Designing a nanobody against a Lacticaseibacillus bacteriocin immunity protein

A methionine flanked by glycines sits in a loop of our target, a bacteriocin immunity protein from Lacticaseibacillus. The binding site extends from it across a helical surface and along the target's hydrophobic C-terminal tail.

Target sequence: MKRKESVLSQLPALIADPTTTGPELEILKHAEERRQKGNNEEGIAYEIRTGLQPLAIGQKLSPKVVDFLTQVASQYLGMGNRGNIIF

Starting nanobody: EVQLVESGGGLVQPGGSLRLSCAASGFIFSVFFMSWVRQAPGKGLEWVATINTLGDETDYVDSVQGRFTISRDNAKKSLYLQMNSLRAEDTAVYYCARILLGPGPGDYYFDKRGQGTLVTVSS

Here is the predicted structure of the unmutated complex.
């Protein structure tokens, strides 16, 4: 039986990784806690993206978390509402 | 300093093609969805196309579907718009835009754009 493995299954390894920074850990640990409780994965993915967004803007993400976030954003969220423009 | 620099615009005849480029710097390009938006003379901003982080999902405004292709190269921190079968109504300043998630799920907003590159489609 083939199933696409959830990208969120990477959370324990990232949390344990010594290169993951304190600000990243706060977000990842809360996301993993929700995952263990069986919360909806799309909601967890949204929390991860919004929480890590300021660090991404500030160039403060560790390399493994960058790779993770790239995958989370591609796997869980679609293109959103077309034509919304807020500047 | 976040910068988005668009290039590749110019004057072309109807039916022609252009390839726009956008060079990004000052932020982690690979983790953001990116868009092209355009502004025709005397008009408001119009969303044209969006691409996800990996480049494997794209979406387009109906008027350009099948004629324009958005793409990205994360290693080069670059966004592209291949425009084929150009029409007079495609005349506009084209902007590269970084997308942030809005307050609700599925809501996006554009927090940064470049100076734009002018595309004129005329006989």
């Amino acid at each position: 039986m083939k199933r696409k493995e959830s990208v969120l299954s990477q959370l324990p390894a990232l949390i344990a990784d010594p290169t993951t920074t304190g600000p990243e850990l706060e977000i990842l640990k809360h996301a993993e806690e929700r995952r263990q409780k069986g919360n909806n994965e799309e909601g967890i993915a949204y929390e991860i993206r919004t929480g890590l967004q300021p660090l991404a803007i500030g160039q403060k993400l560790s390399p493994k978390v960058v790779d993770f976030l790239t995958q989370v954003a591609s796997q869980y969220l679609g293109m959103g509402n077309r034509g919304n423009i807020i500047f | 300093e976040v910068q988005l620099v668009e290039s590749g615009g110019g004057l072309v005849q109807p039916g022609g093609s252009l390839r726009l480029s956008c060079a990004a710097s000052g932020f982690i390009f690979s983790v953001f969805f990116m868009s092209w938006v355009r502004q025709a003379p005397g008009k408001g901003l119009e969303w044209v196309a969006t691409i996800n982080t990996l480049g494997d999902e794209t979406d387009y405004v109906d008027s350009v579907q099948g004629r324009f292709t958005i793409s990205r190269d994360n290693a080069k921190k670059s966004l592209y718009l291949q425009m084929n079968s150009l029409r007079a109504e495609d005349t506009a300043v084209y902007y590269c835009a970084r997308i942030l998630l809005g307050p609700g799920p599925g809501d996006y907003y554009f927090d940064k754009r470049g100076q734009g590159t002018l595309v004129t489609v005329s006989s």

Residues are numbered sequentially along each chain, not by an antibody scheme. All structures and binding effects here come from computation, and none has been measured. Each design makes its swaps on the template, meaning the best design so far, which at first is the starting nanobody.

1. Asn52 to His in CDR2, with Leu101 to Lys in CDR3. This variant is predicted to bind far less tightly than the template. Leu101 lies against the target's Tyr46, Arg49 and Thr50. Lysine keeps the backbone hydrogen bond to target Gln53 but loses that packing, and its positive charge may sit poorly near Arg49. His52, like the asparagine, only grazes the target, though it may share the blame.

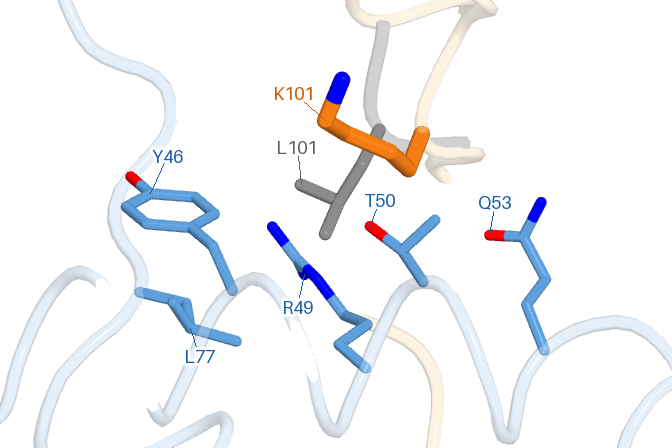
Leu101 to Lys, with the old side chain gray, the new one orange, and target residues including Tyr46, Arg49, Thr50 and Gln53 blue. In every panel, a dashed line is a polar contact in that particular model; the text counts only contacts that most of the models share.

2. Asn52 to Ser, with Gly106 to Lys in CDR3. Predicted affinity sinks below the template's. Ser52 just brushes the target's loop methionine, Met79, and Lys106 hardly reaches target Asn84. The binder's Asp56 and Asp107 even gain hydrogen bonds, so the contacts do not explain the decline.

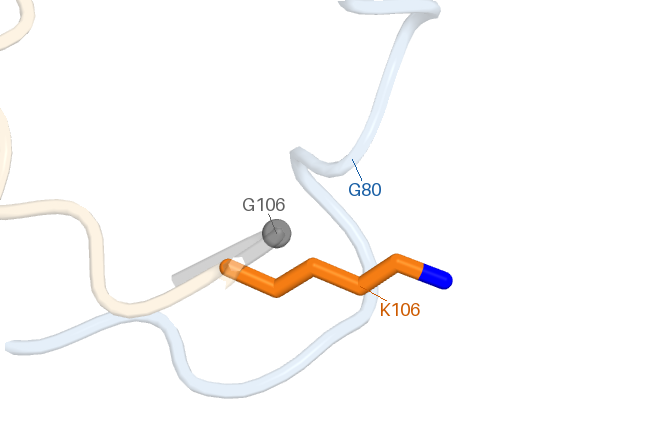
Gly106 to Lys, shown with target Gly80.

3. Asp59 to Trp in CDR2, with Tyr108 to Met in CDR3. It would seem that these swaps leave computed affinity about where it was. Trp59 still rests on target Met79, but the salt bridge to target Arg82 disappears, as do the bonds that binder Tyr60 and Asp62 make to that arginine. Met108 trades contact with target Gly80 for Met79 and pairs its backbone with target Asn84 and Ile86. Gains and losses plausibly cancel, and the template stays.

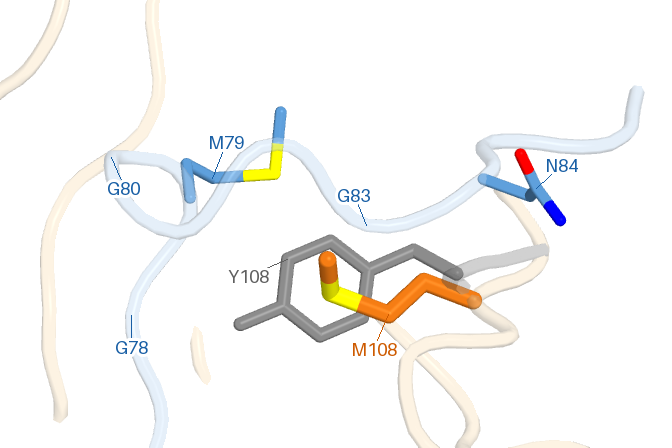
Tyr108 to Met beside the target loop, including Met79, Gly80 and Asn84.

4. Thr53 to His in CDR2. The modelled complex is less tight than the template's. Histidine keeps threonine's packing and hydrogen bond at target Thr70 and adds contacts with Ala73 and Ser74. However, binder Val31, Phe33 and Leu54 lose their hold on target Val66, Ala73 and Thr70, respectively. The larger ring probably makes room at its neighbours' expense.

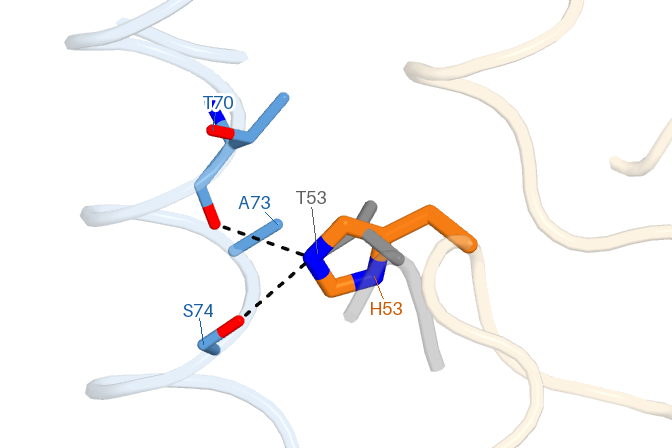
Thr53 to His, with target Thr70, Ala73 and Ser74.

5. Phe32 to Lys in CDR1, with Leu101 to Gln. Expected affinity falls far below the template's. The variant cannot be placed reliably on the target, so we have only the old contacts: Phe32 covers target Ala56 and Ile57, and Leu101 covers the patch around target Tyr46. Making both residues polar likely removes important hydrophobic packing, but we cannot divide the cost between them.

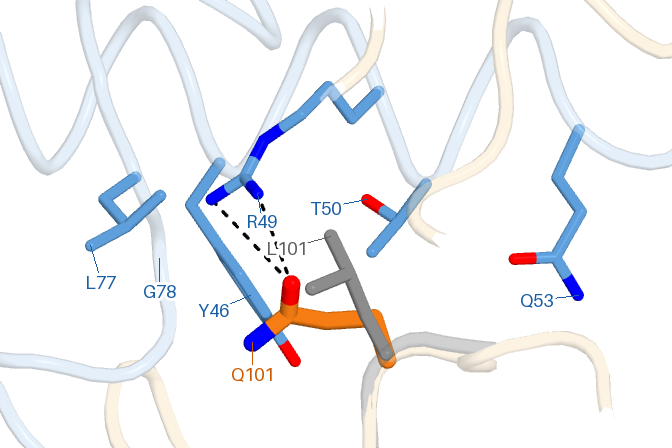
Leu101 to Gln, with target residues including Tyr46, Arg49, Thr50 and Gln53.

6. Leu100 to Gly and Tyr109 to Thr, both in CDR3. Predicted affinity appears essentially unchanged. Threonine leans on target Ile86 as tyrosine does. Glycine gives up most contact with target Gln53, and binder Leu101 loses its hydrogen bond there. In possible compensation, binder Phe32 reaches Gln53, while binder Phe27 and Arg98 meet target Ile57. Neither swap is kept.

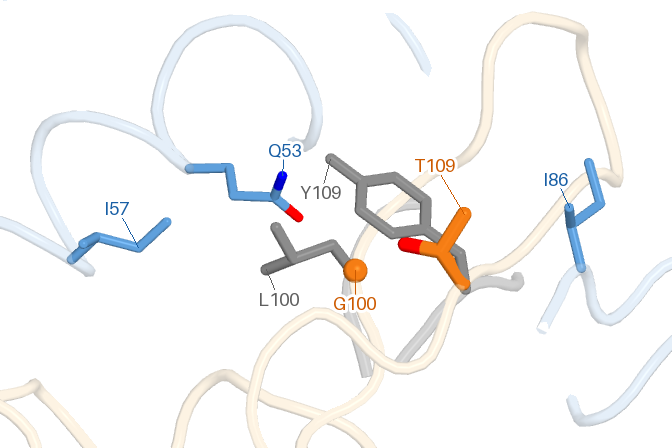
Leu100 to Gly and Tyr109 to Thr, with target Gln53, Ile57 and Ile86.

7. Asn52 to Val, with Asp107 to Tyr in CDR3. The variant is computed to bind much more weakly than the template. Valine turns a glancing contact with target Ser74 into packing, and tyrosine settles on target Asn84, whereas aspartate has no steady partner. These added contacts offer no clear reason for so large a drop.

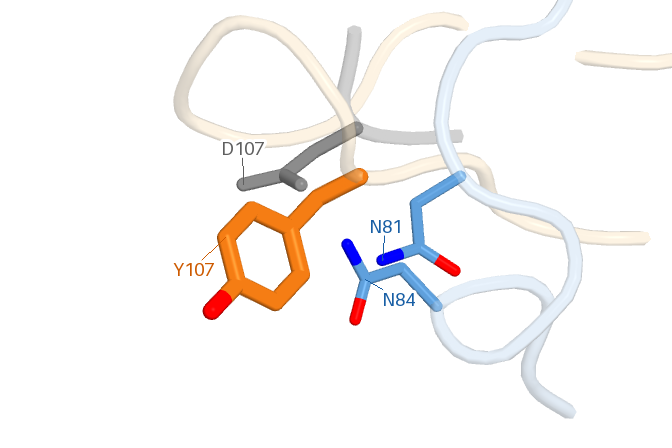
Asp107 to Tyr, with target Asn81 and Asn84.

8. Val31 to Lys in CDR1. Predicted affinity drops far beneath the template's. Valine nestles against the target's hydrophobic Val66 and Leu69, and with lysine no dependable binding arrangement emerges. This single swap suggests that the patch cannot accommodate a long, charged side chain.

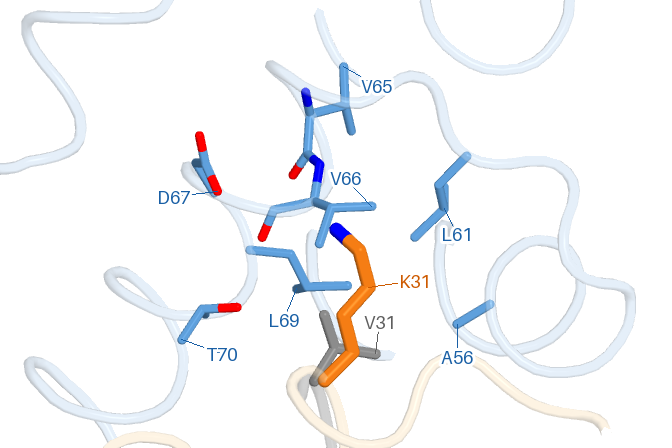
Val31 to Lys laid onto the template's pose, with target residues including Val66, Leu69 and Thr70.

9. Val31 to Leu. It would seem that this swap leaves modelled affinity much lower. Leucine retains contact with target Val66 and Leu69 and also reaches Ala56. Meanwhile binder Ile28 comes away from target Ala56 and Leu61, and binder Thr53 stops packing against target Thr70. Being hydrophobic is apparently not enough here, and size and branching probably matter too.

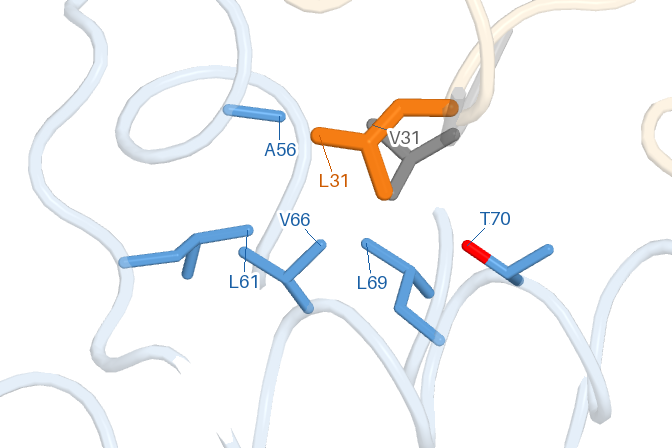
Val31 to Leu among target Ala56, Leu61, Val66, Leu69 and Thr70.

10. Asn52 to Ala, with Pro103 to Gly in CDR3. The predicted complex is looser than the template's. Before and after, these positions only skim the target, near its Ser74 and Tyr46 respectively, so contacts tell us little. Glycine may make CDR3 floppier, or Asn52 may help to shape CDR2.

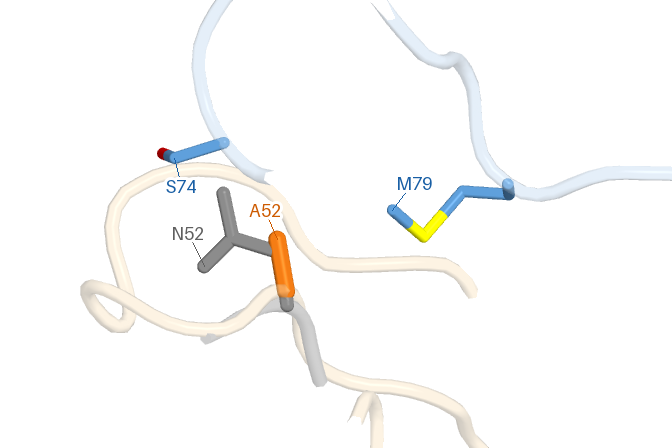
Asn52 to Ala, with target Ser74 and Met79.

11. Val31 to Asn, with Gly106 to Asn. Computed affinity sinks far below the template's, and no trustworthy pose is found. Gly106 has no steady target contact to lose, whereas asparagine at binder position 31 would bring a polar amide to target Val66 and Leu69. That mismatch is the likelier cause, although this design does not isolate it.

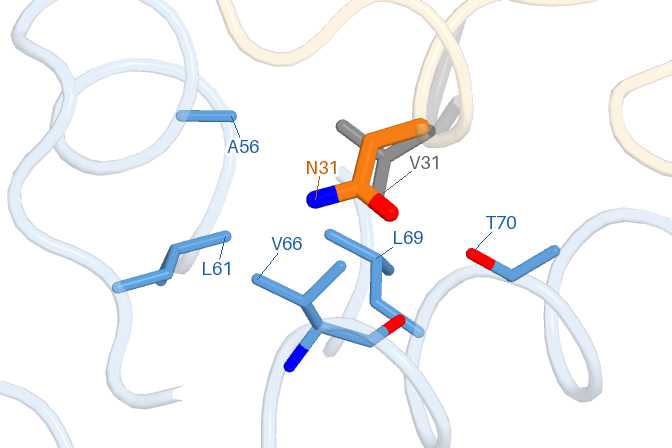
Val31 to Asn laid onto the template's pose, with target residues including Leu61, Val66 and Leu69.

12. Val31 to Ile, with Leu100 to Asp. The pair appears to leave predicted affinity lower. Isoleucine holds target Leu69 but not Val66, and Asp100 replaces packing on target Gln53 with a hydrogen bond. Binder Phe32 loses target Ala56 and Ile57, and binder Leu101 loses its bond to Gln53. New hydrogen bonds to target Thr70 and Ser74 seemingly cannot repay these losses.

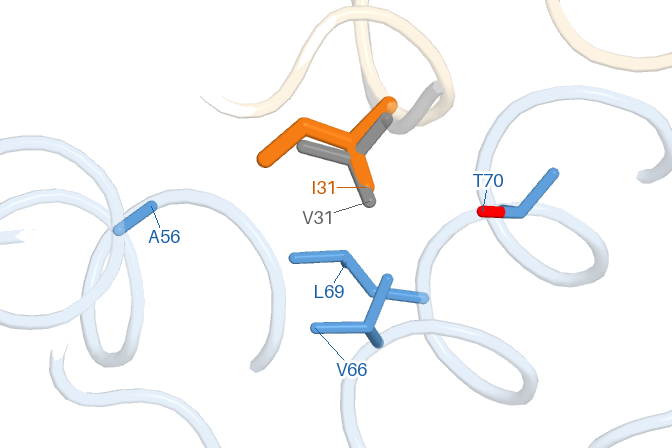
Val31 to Ile, with target Ala56, Val66, Leu69 and Thr70.

13. Asp56 to Thr in CDR2. This variant is predicted to bind more tightly than the template. Both side chains merely brush target Ser74, so the contacts do not account for the gain. Removing a charge at the rim may reduce the cost of shedding water on binding. The design with Thr56 becomes the template.

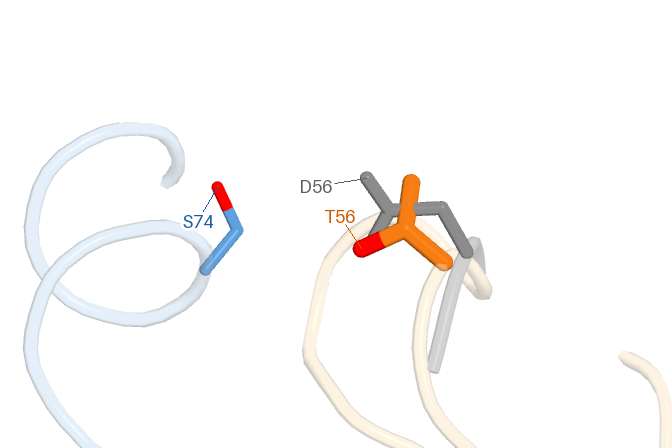
Asp56 to Thr beside target Ser74.

14. Phe27 to Met and Phe33 to Glu, both in CDR1. Expected affinity rises above the template's. Phe33 lies against target Arg49, Ala73 and Met79, while glutamate keeps the Met79 contact and forms a salt bridge with Arg49. Binder position 27 stays peripheral, and binder Ile28, Asp59 and Leu101 each shed some packing. Charge pairing is a plausible explanation, but neither swap is tested alone. Both enter the template.

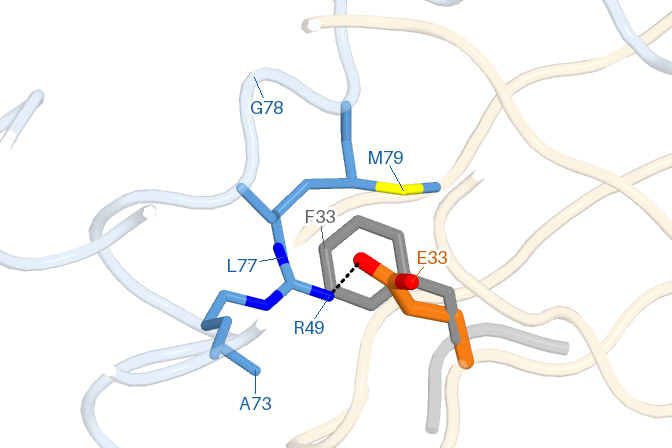
Phe33 to Glu, with target residues including Arg49, Ala73 and Met79.

15. Glu57 to Asp in CDR2. It would seem that this leaves modelled affinity roughly where it was. The shorter side chain keeps its charge but largely withdraws from target Met79, suggesting that this particular contact contributes little. The template retains Glu57.

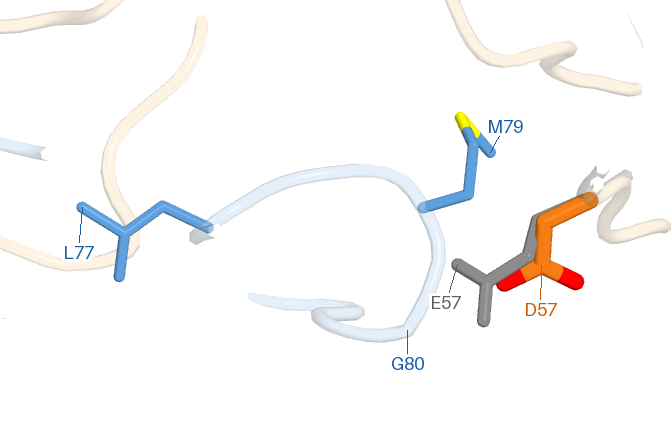
Glu57 to Asp, with target Leu77, Met79 and Gly80.

16. Asp107 to Ser and Phe110 to Gly, both in CDR3. The computed complex is tighter than the template's. Binder position 107 remains barely in contact with target Asn84. Glycine preserves the backbone hydrogen bond to target Ile86 but gives up the ring's packing on Ile85 and Phe87, and the binder's framework Leu45 and Trp47 also release this tail. Instead, binder Ile99 meets Phe87 and binder Tyr108 meets Ile85. Removing the ring may let the tail settle against CDR3, though Ser107 could also contribute. Both swaps are carried forward.

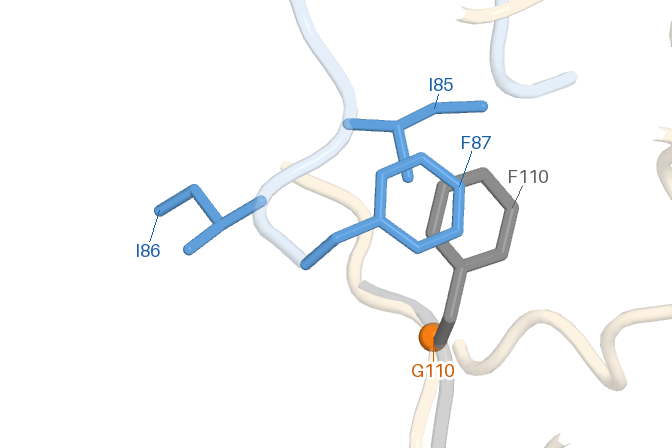
Phe110 to Gly, with target Ile85, Ile86 and Phe87.

17. Phe32 to Arg, with Tyr108 to His. Predicted affinity falls far below the template's. Arginine scarcely touches target Ala56 and Ile57, which phenylalanine covers. In this template, Tyr108 lies across target Met79, Gly80, Asn84 and Ile85 and hydrogen-bonds to the backbones of Leu77, Asn84 and Ile86. Histidine retains only the Gly80 contact, and the tail returns to the binder's framework. Either swap could be costly.

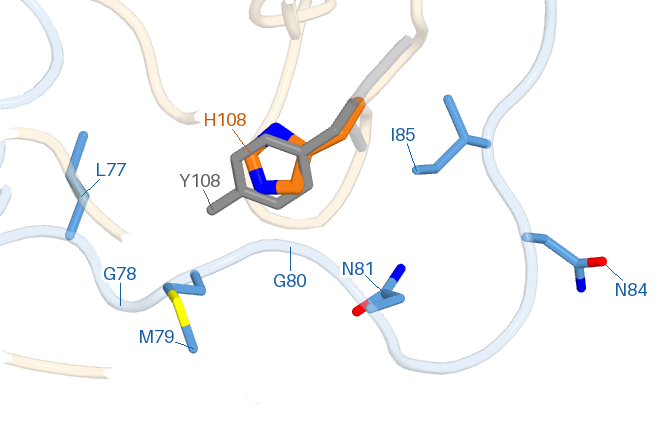
Tyr108 to His, with target residues including Leu77, Met79, Gly80, Asn84 and Ile85.

18. Ile28 to Ala and Glu33 to Asp, both in CDR1. Computed affinity seems to stay about level. Alanine gives up packing on target Gln59, Leu61 and Val66. Aspartate loses the salt bridge to target Arg49, the packing on Met79 and a hydrogen bond to Gly80. The contacts do not explain this tolerance, which cautions us against crediting the salt bridge alone in design 14. The template is unchanged.

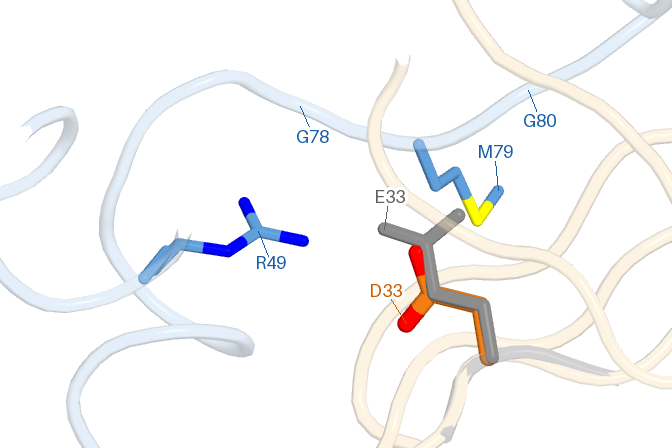
Glu33 to Asp, with target Arg49, Gly78, Met79 and Gly80.

The best overall is design 16, which carries Phe27 to Met, Phe33 to Glu, Asp56 to Thr, Asp107 to Ser and Phe110 to Gly. It is predicted to bind far better than the starting nanobody, and its interface is modelled with confidence.

Final nanobody: EVQLVESGGGLVQPGGSLRLSCAASGMIFSVFEMSWVRQAPGKGLEWVATINTLGTETDYVDSVQGRFTISRDNAKKSLYLQMNSLRAEDTAVYYCARILLGPGPGSYYGDKRGQGTLVTVSS

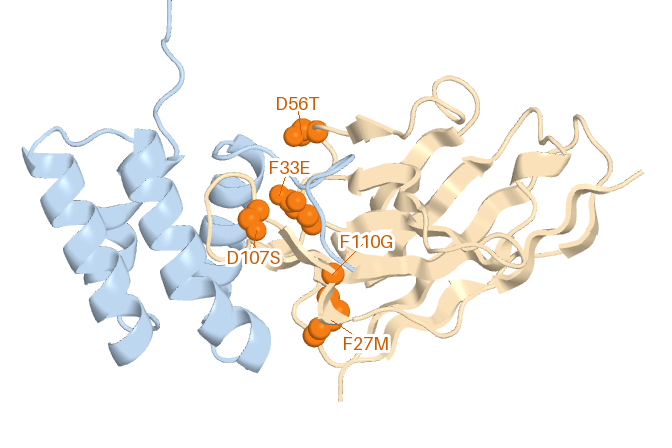
The whole final complex, with the target pale blue, the binder pale orange and side chains that differ from the start as orange spheres.

What does this target want from a binder? On its helices, the predictions favor closely fitted hydrophobic side chains. The clearest case is binder Val31 against target Val66 and Leu69. Binder Phe32 on target Ala56 and Ile57, and binder Leu101 on target Tyr46 and Arg49, also look important, though that evidence comes from paired swaps. In CDR2, the predictions favor threonine at 53 and 56, and probably asparagine at 52.

Toward the target's loop and tail, the favored combination has an acidic binder residue at 33 near target Arg49, binder Tyr108 across target Met79 and Ile85, and glycine at binder position 110, pairing its backbone with target Ile86. The predictions argue against extra bulk or polarity at binder position 31, histidine at 53, and charged or polar replacements at 32 and 101. They also give no reason to add contacts for their own sake, especially when a larger side chain displaces its neighbours.